# Side-chain requirements of a minibinder against an Ideonella TlpA family protein

The target is a TlpA disulfide reductase family protein from an unclassified Ideonella. The site considered here is a largely helical surface, formed by two stretches of the chain that lie apart in sequence.

Target sequence: MTLKTLTLSLLLPLLLATTAGATQAQSDSPSTRPTLSGHTSRGEELDLAQWRGQVVLVYLWSTDCPVCLDRLPELRRNLAGWRGRPFVIVAVNQDTRMADFKAYEQALDAVSPPAPQMKLVWRRDPAHRDNLGDQPVRQPTTLLLNRDGVLVKEVRGGWPAGTWDEIAELVLN

The binder is a 70-residue minibinder, and its mutations fall in two helices, called helix 1 and helix 2.

Starting sequence: MNLSKEEVEFIREIVKTLMYLFEYLAYLLEKAANSGDDDDDTKREIEILKALIQIVMKLIKILMRILDNN

Computed backbone of the complex, before any changes:
């Protein structure tokens, strides 16, 4: 075995790697087509793109936001009425400490069963990627995505009357 | 801190009670915020409810950390 054969083997993989072009495709504005990927609090892989055909509600919150916290138990309870419907909730936690997020999730599970249609994610997870804006985004913030993944409503703060009716129209139509 | 099985279970029951209290306080906050009243008494009630919710949530976080360390 000669030194020349080793050098030839190493150069061939390097030459193949140099043919990849760096092209940045201009995508839709992040404000009109939200993206989010990473892992749920339970370790499941998550990507918003996997829910095309479903209405997605993205909810930004933290344990230090009292107004945020009155919504989460309501969302989980209401999902029982949406079982089998094309509707998913992604609750995006913005706590700086994962321990605070996990403590709340465990406490919530103690008083109500987990809902399969509600996913909780920690926004500061190293694998987490999104185009939702600042870190943190003002909270509470609700993003409502239609079945094509297009942002159709943004609610900052408390929900206006009729917000559930708007969700129902998207899910049923 | 080393806790017995009985002490761990007691702390879990306290956490469940605090979560029910939290849900009740959250309901009252939503009711006050949706009342349409903008007087000083309603604004004070909202501020008190926010403070109570923060206290209850802090207690829940502390107790859950104690359980996780055991």
């Amino acid at each position: 075995m000669t030194l020349k054969t080793l050098t030839l083997s190493l150069l061939l993989p390097l030459l193949l790697a140099t043919t990849a072009g760096a092209t940045q495709a201009q995508s839709d504005s992040p404000s009109t087509r939200p993206t989010l990927s990473g892992h749920t609090s339970r370790g499941e892989e998550l990507d918003l793109a996997q829910w095309r055909g479903q209405v997605v509600l993205v909810y930004l919150w933290s344990t230090d936001c009292p107004v945020c916290l009155d919504r989460l138990p309501e969302l989980r309870r209401n999902l029982a009425g949406w079982r089998g419907r094309p509707f998913v909730i992604v609750a995006v936690n913005q706590d700086t400490r994962m321990a605070d997020f996990k403590a709340y999730e465990q406490a919530l599970d103690a008083v109500s069963p987990p809902a399969p249609q509600m996913k909780l994610v920690w926004r500061r997870d190293p694998a987490h990627r999104d185009n939702l804006g600042d870190q943190p985004v003002r909270q509470p913030t609700t993003l409502l995505l239609n079945r094509d993944g297009v942002l159709v409503k943004e609610v900052r703060g408390g929900w206006p009357a009729g917000t559930w009716d708007e969700i129902a129209e998207l899910v049923l139509n | 801190m080393n806790l017995s099985k009985e002490e761990v279970e007691f702390i879990r029951e306290i956490v469940k009670t605090l979560m029910y209290l939290f849900e009740y306080l959250a309901y009252l906050l939503e009711k006050a915020a949706n009342s349409g009243d903008d007087d000083d008494d309603t604004k004070r009630e909202i501020e008190i409810l926010k403070a109570l919710i923060q206290i209850v949530m802090k207690l829940i976080k502390i107790l859950m950390r104690i359980l996780d360390n055991n």

All structures and outcomes are computed rather than measured, so every effect on binding should be read as a prediction. Each mutant is made from, and compared with, the best design up to that point, termed the reference. The first reference is the starting design, which the model cannot place on the target with confidence.

## The two binder helices

By the model's reckoning, the M19I/F22Y/E30N/R65D mutant is a weaker binder than the reference. It puts a branched side chain at position 19, adds a hydroxyl at 22, removes a charge at 30 and reverses one at 65. Neither design has a dependable bound structure, so contacts cannot explain the difference.

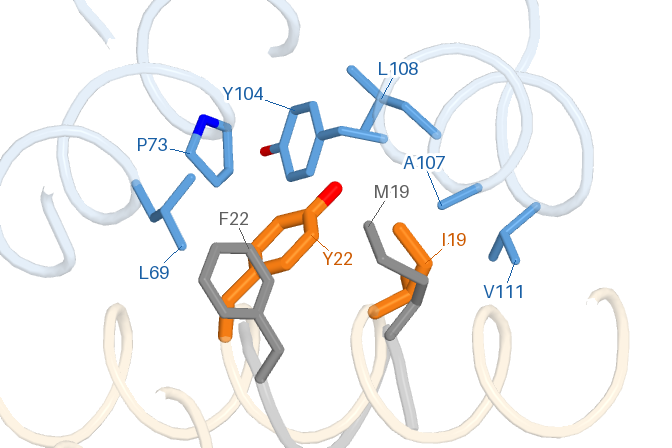
Binder mutations F22Y and M19I, with old side chains in gray, new ones in orange, and target residues L69, P73, Y104, A107, L108 and V111 in blue. Only one of the repeated predictions is pictured each time, with dashes for its possible hydrogen bonds; the description keeps to bonds found in a majority of the models.

Y20R/M64V leaves the predicted hold on the target tighter than that of the reference. The binder now adopts a defined position, in which V64 on helix 2 rests against target A103 and Q106, while R20 on helix 1 only grazes target V111. A compact valine plausibly suits the close approach to an alanine, but the separate effects of the mutations are unknown. Both are carried forward.

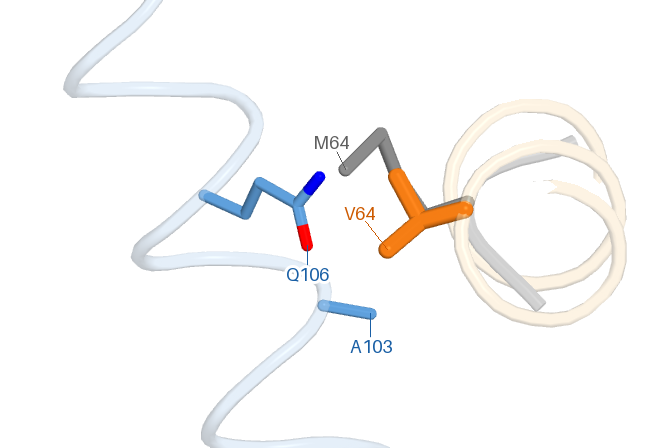
Binder mutation M64V beside target A103 and Q106.

## Position 19 and the surrounding interface

With M19F/F22Y installed, the binder is expected to prove far inferior to the reference. Beforehand, binder M19 lies against the nonpolar target residues A107, L108 and V111, and binder F22 against L69, P73 and Y104. The mutant has no reliable placement, so it is unclear how either ring is accommodated.

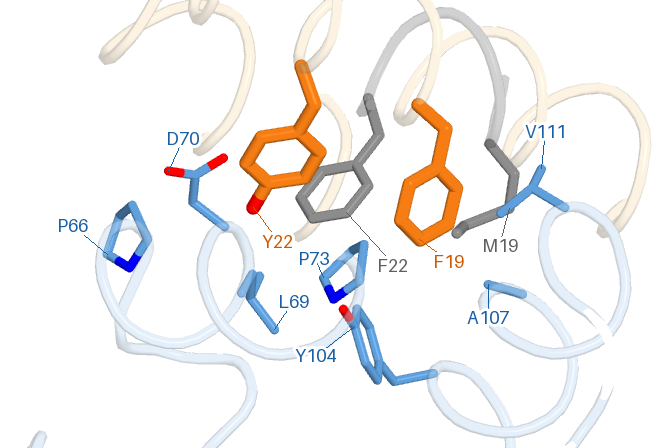
Binder mutations M19F and F22Y, with target residues including L69, P73, Y104, A107 and V111.

Next to the reference, the M19F/A33R mutant is predicted to bind worse. The same phenylalanine is now paired with an arginine at position 33, where alanine makes no lasting contact with the target. The binding mode again becomes uncertain, leaving no new contacts to interpret, and the reference stands.

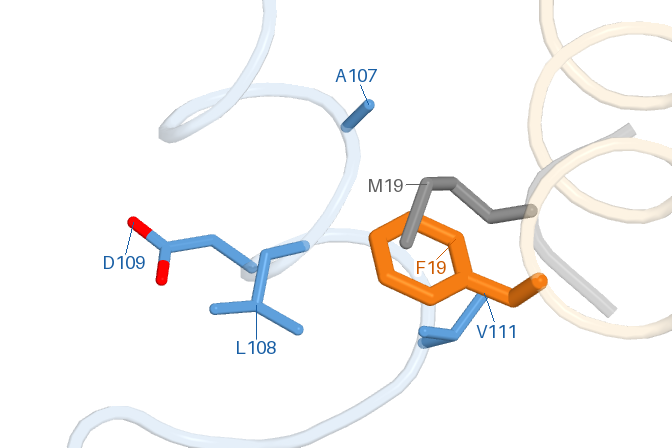
M19F superimposed on the earlier design's pose, near target A107, L108, D109 and V111.

Computed assessment of M19F/A33R/K50L/R65E places it far above the reference. Binder F19 keeps the methionine's contacts with target A107, L108 and V111 and also reaches Y104. Binder R33 forms a salt bridge with target D70, although it lies near the like charge of R71. On helix 2, L50 covers target P66 and V67, where lysine meets only P66. Binder R65 pairs with target D100 but sits close to the positive R97, whereas E65 forms a salt bridge with R97 itself.

Elsewhere, binder R20, A26 and L29 gain packing against target V111, P73 and D70, respectively. Binder E30 is no longer near the like-charged D70, and binder I53 loses contact with P66. Because M19F/A33R alone is unfavorable, adding K50L/R65E accounts for the reversal, probably through better nonpolar coverage, better charge matching or both. All four mutations enter the new reference.

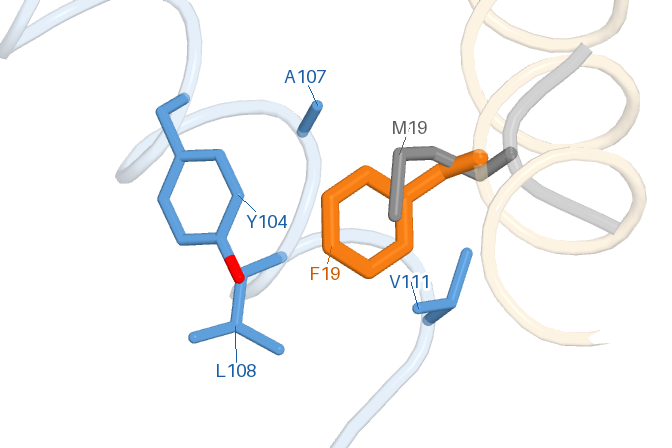
Binder mutation M19F among target Y104, A107, L108 and V111.

The model rates F19L/A26K a much weaker binder than this reference. Leucine removes the ring that lies against target Y104, A107, L108 and V111, and lysine replaces a small alanine that fits against target D70 and P73. Lost packing and crowding are both plausible causes, but no trustworthy complex emerges to distinguish them.

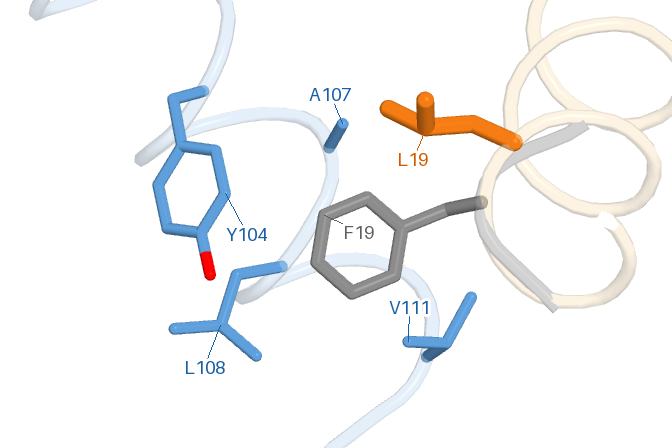
F19L overlaid on the earlier design's pose, with target Y104, A107, L108 and V111.

## Contacts around target P66, D70 and R97

R33E leaves the modelled grip on the target far looser than in the reference. The binder arginine pairs with target D70, and a glutamate in its place would present a negative charge to that aspartate. The mutant cannot be positioned with confidence, so repulsion is an inference, but the loss belongs to this mutation alone.

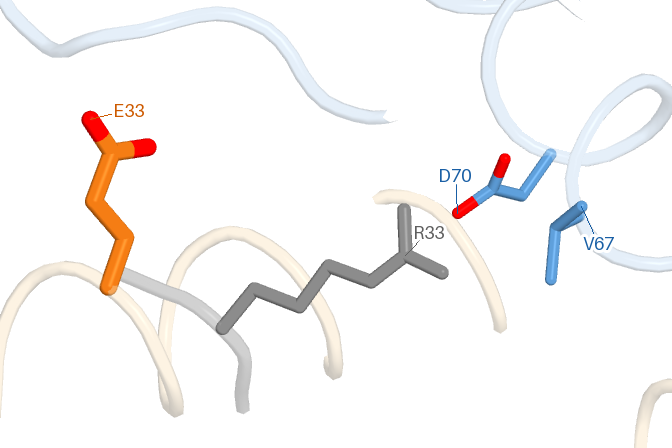
R33E mapped onto the earlier design's pose, beside target V67 and D70.

With L50F in place, the binder is predicted to be markedly inferior. Binder L50 sits against target P66 and V67, and with phenylalanine no clear binding mode remains. Both side chains are hydrophobic, which suggests that shape matters here and that a large, rigid ring fits less well than leucine.

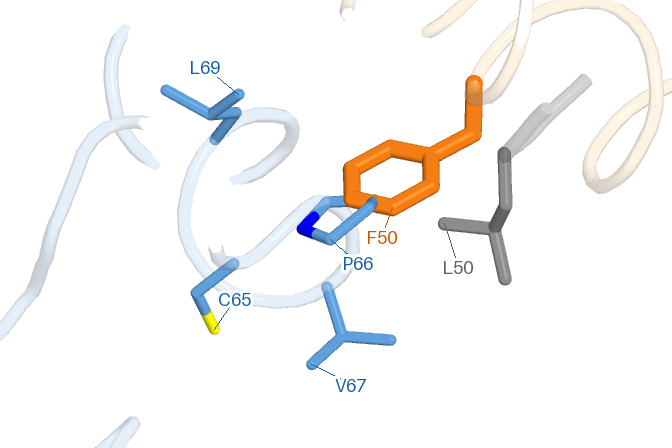
L50F laid onto the earlier design's pose, with target C65, P66, V67 and L69.

Compared with the reference, the F22L/Q54M/M57H/E65K mutant binds far worse in the model. In the reference, binder F22 and M57 both contact target L69 and Y104, binder Q54 touches P66, and binder E65 pairs with R97. The mutations shrink one central hydrophobic residue, make another more polar and return a positive charge to the vicinity of R97. Any of these could contribute, and the mutant's placement is too uncertain to say which.

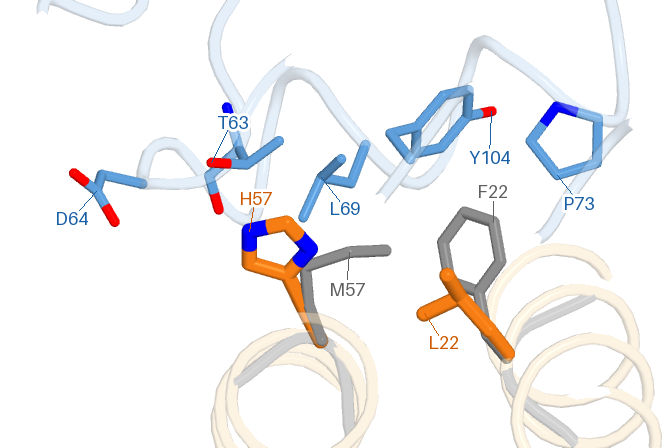
M57H and F22L superimposed on the earlier design's pose, with target T63, D64, L69, P73 and Y104.

The prediction for R33Y falls far below that for the reference. Tyrosine cannot reproduce the salt bridge from binder R33 to target D70, and the binder loses its defined position. Since a neutral residue fares badly here, as an acidic one does, the positive charge itself appears to be valuable.

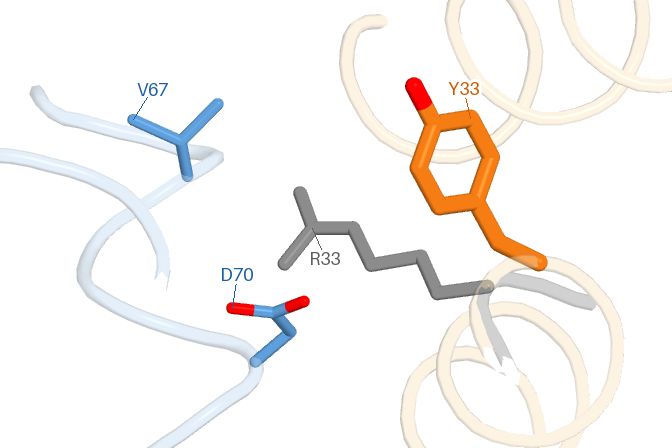
R33Y overlaid on the earlier design's pose, next to target V67 and D70.

By the model's estimate, F19V/L50P is a far weaker binder than the reference. Binder V19 retains target A107 and V111 but no longer reaches Y104 or L108, and binder P50 retains target P66 but not V67. Binder F22 also loses its packing against Y104. A new hydrogen bond from binder Q54 to the backbone of target D64 evidently does not compensate. Thinner hydrophobic contact is a likely cause, and proline may also strain helix 2.

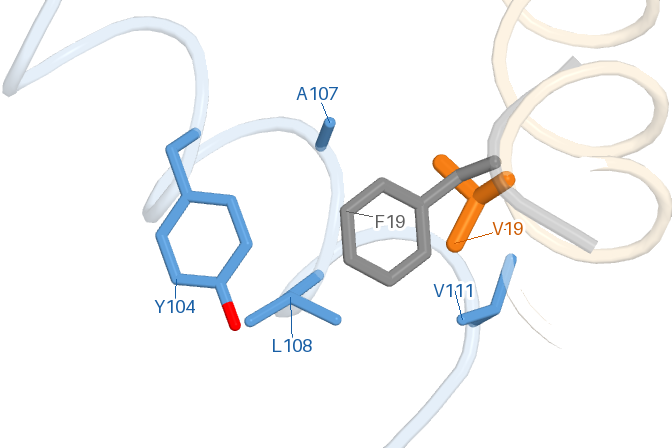
Binder mutation F19V facing target Y104, A107, L108 and V111.

R33Y/E65R is computed to loosen the binder's hold greatly. The mutations remove the binder's salt-bridge partners for target D70 and R97, and restore the arginine that lies near R97 in an earlier design. No dependable structure results. As R33Y is already very costly by itself, the share due to E65R cannot be judged.

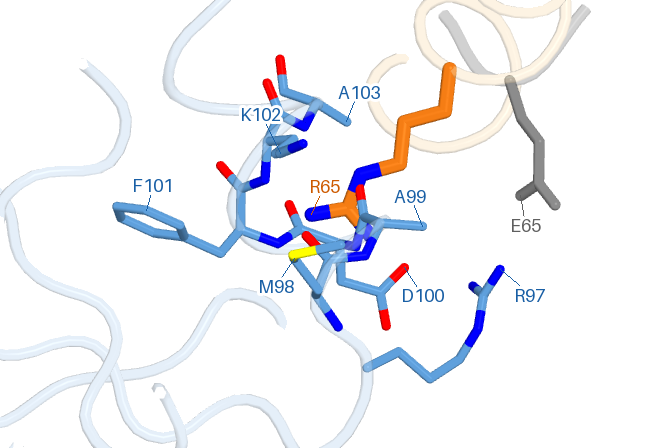
E65R mapped onto the earlier design's pose, alongside target residues R97 through A103.

## Helix 1 opposite target P73

With K16W/F22M/E23Q/D68E introduced, the binder is expected to be much inferior to the reference. Before mutation, binder K16 lies on target A110 and V111, F22 on target L69, P73 and Y104, and E23 on target P73, while D68 scarcely reaches target Q106. Removing the ring at position 22 is one possible cause, but the complex is poorly defined and no mutation can be singled out.

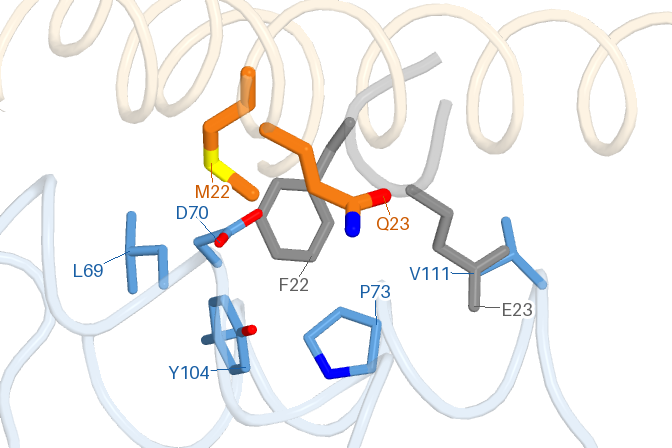
Binder mutations F22M and E23Q, with target L69, D70, P73, Y104 and V111.

Relative to the reference, the E23I mutant is predicted to bind far worse. Binder E23 packs against target P73, a contact that a nonpolar residue might be expected to preserve, yet the mutant finds no convincing position. That contact alone does not explain the result. The negative charge may matter, since the same target helix carries R76 and R77.

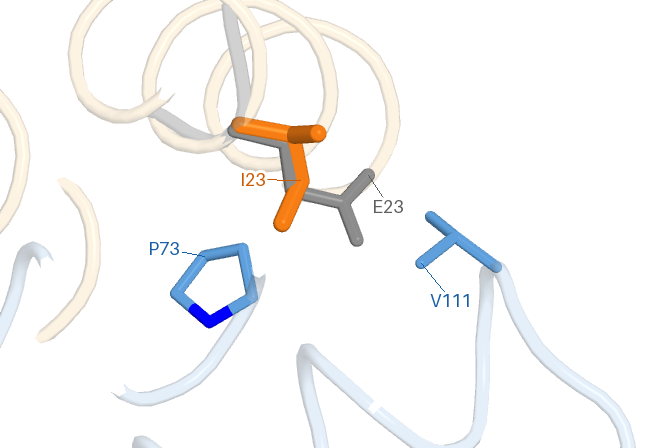
E23I laid onto the earlier design's pose, with target P73 and V111.

Modelling of F22Y against the target places it above the reference. Binder Y22 keeps the phenylalanine's packing against target L69, P73 and Y104, and adds hydrogen bonds to the L69 backbone and to Y104. Binder E23 also gains a salt bridge with target R76, and binder I53 comes to rest on D70. A hydroxyl is costly to bury without partners, and here it appears to find them at no expense to the ring's contacts. The same mutation occurs in two earlier, unfavorable mutants, so its benefit there is either masked or dependent on the surrounding sequence. F22Y joins the reference.

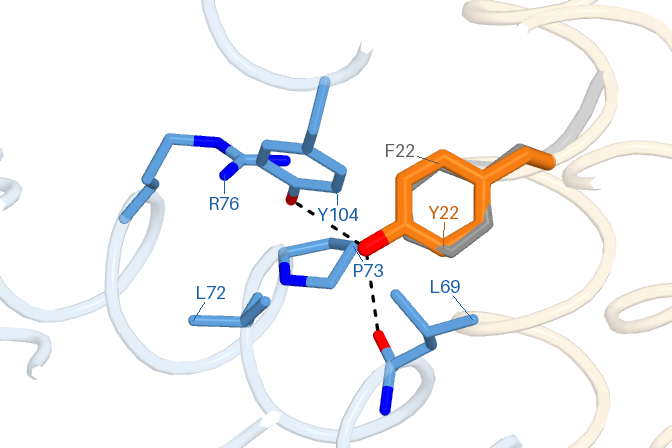
Binder mutation F22Y among target L69, L72, P73, R76 and Y104.

## Contacts along the target helix bearing Y104

In the model's estimation, K61N/E65D is a much weaker binder than the updated reference. Binder K61 hydrogen-bonds to target T63, forms salt bridges with D64 and D100, and lies along T63, D100 and A103, while binder E65 pairs with R97. Both replacements are shorter, and asparagine is uncharged. Loss of reach and charge is a reasonable explanation, although there is no reliable mutant complex to confirm it.

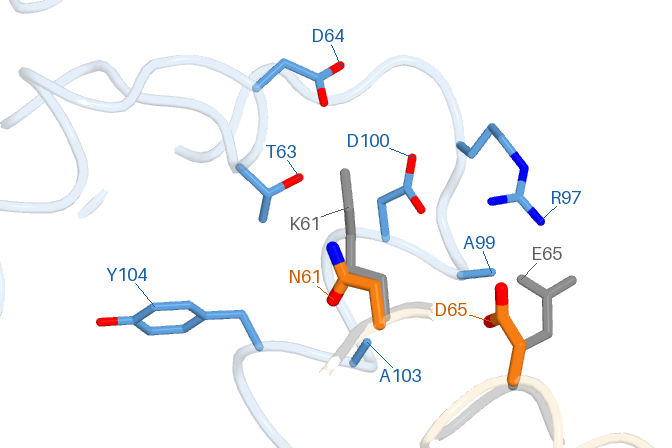
K61N and E65D superimposed on the earlier design's pose, with target residues including T63, D64, R97, D100 and A103.

V15A/F19Y/Y27F/D68E leaves the predicted hold looser than that of the reference. Binder A15 lacks the valine's contact with target A107, and the salt bridge from binder E23 to target R76 disappears. Binder Y19 preserves the phenylalanine's packing and adds a hydrogen bond to target Y104. Position 27 still only brushes target R77, and position 68 still hydrogen-bonds to target Q106. The losses seem to outweigh the new bond, but the effect of F19Y alone remains unknown.

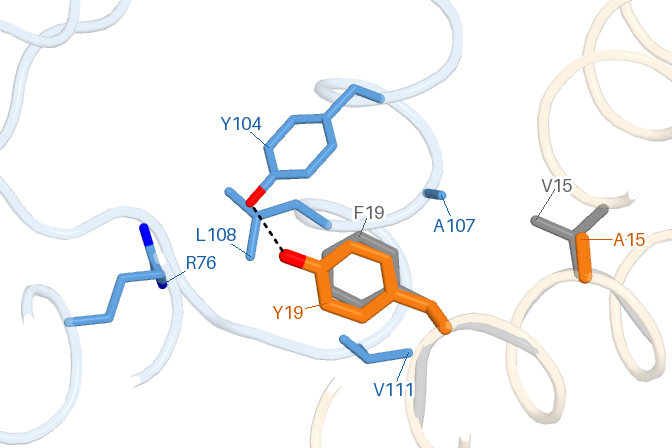
Binder mutations F19Y and V15A, with target R76, Y104, A107, L108 and V111.

With R20V/L50M/M57I/D68H installed, the binder is predicted to prove far inferior. In the reference, R20 rests on target V111, L50 on P66 and V67, and M57 on L69 and Y104, while D68 hydrogen-bonds to target Q106. Positions 50 and 57 stay hydrophobic but change shape, which may disturb their fit. The model settles on no clear arrangement, so the cause is unresolved and the reference is retained.

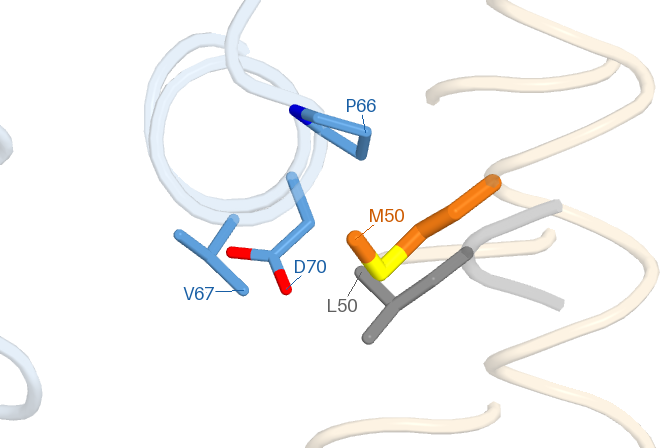
L50M overlaid on the earlier design's pose, beside target P66, V67 and D70.

## The interface as a whole

The best design overall is the reference established by F22Y. It differs from the start by M19F/Y20R/F22Y/A33R/K50L/M64V/R65E, has a confidently modelled interface, and is predicted to bind far better than the starting design.

Final sequence: MNLSKEEVEFIREIVKTLFRLYEYLAYLLEKARNSGDDDDDTKREIEILLALIQIVMKLIKILVEILDNN

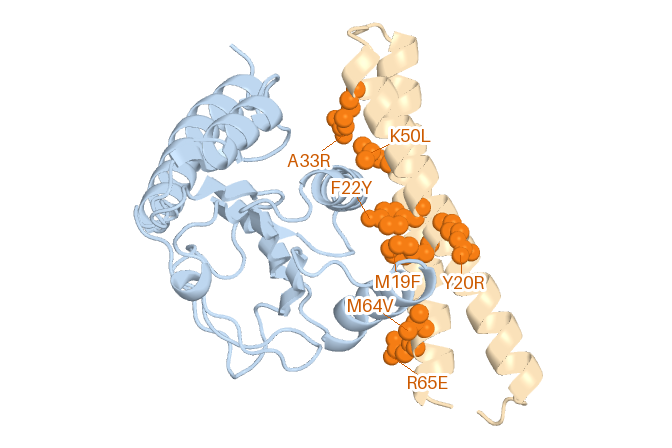
The whole final complex, with the target in pale blue, the binder in pale orange and the side chains that differ from the start as orange spheres.

The predictions favor a binder with a closely fitted hydrophobic center. An aromatic ring at binder position 19 spans target Y104, A107, L108 and V111, and tyrosine at 22 combines packing with hydrogen bonds to L69 and Y104. Binder M57 meets those same two residues from helix 2. Around them, leucine at 50 suits target P66 and V67, and valines at 15 and 64 lie against target A107 and A103, respectively.

At the margins, the predictions favor long side chains of complementary charge: binder R33 for target D70, binder E23 for R76, binder K61 for D64 and D100, and binder E65 for R97. The evidence is most direct at positions 22, 23, 33 and 50, where single mutations isolate the effect. These argue against isoleucine at 23, glutamate or tyrosine at 33, and phenylalanine at 50. The combined mutants add more tentative cautions against smaller aliphatic residues at 19 or 22, lysine at 26, proline at 50, shorter side chains at 61 and 65, and a positive charge facing target R97.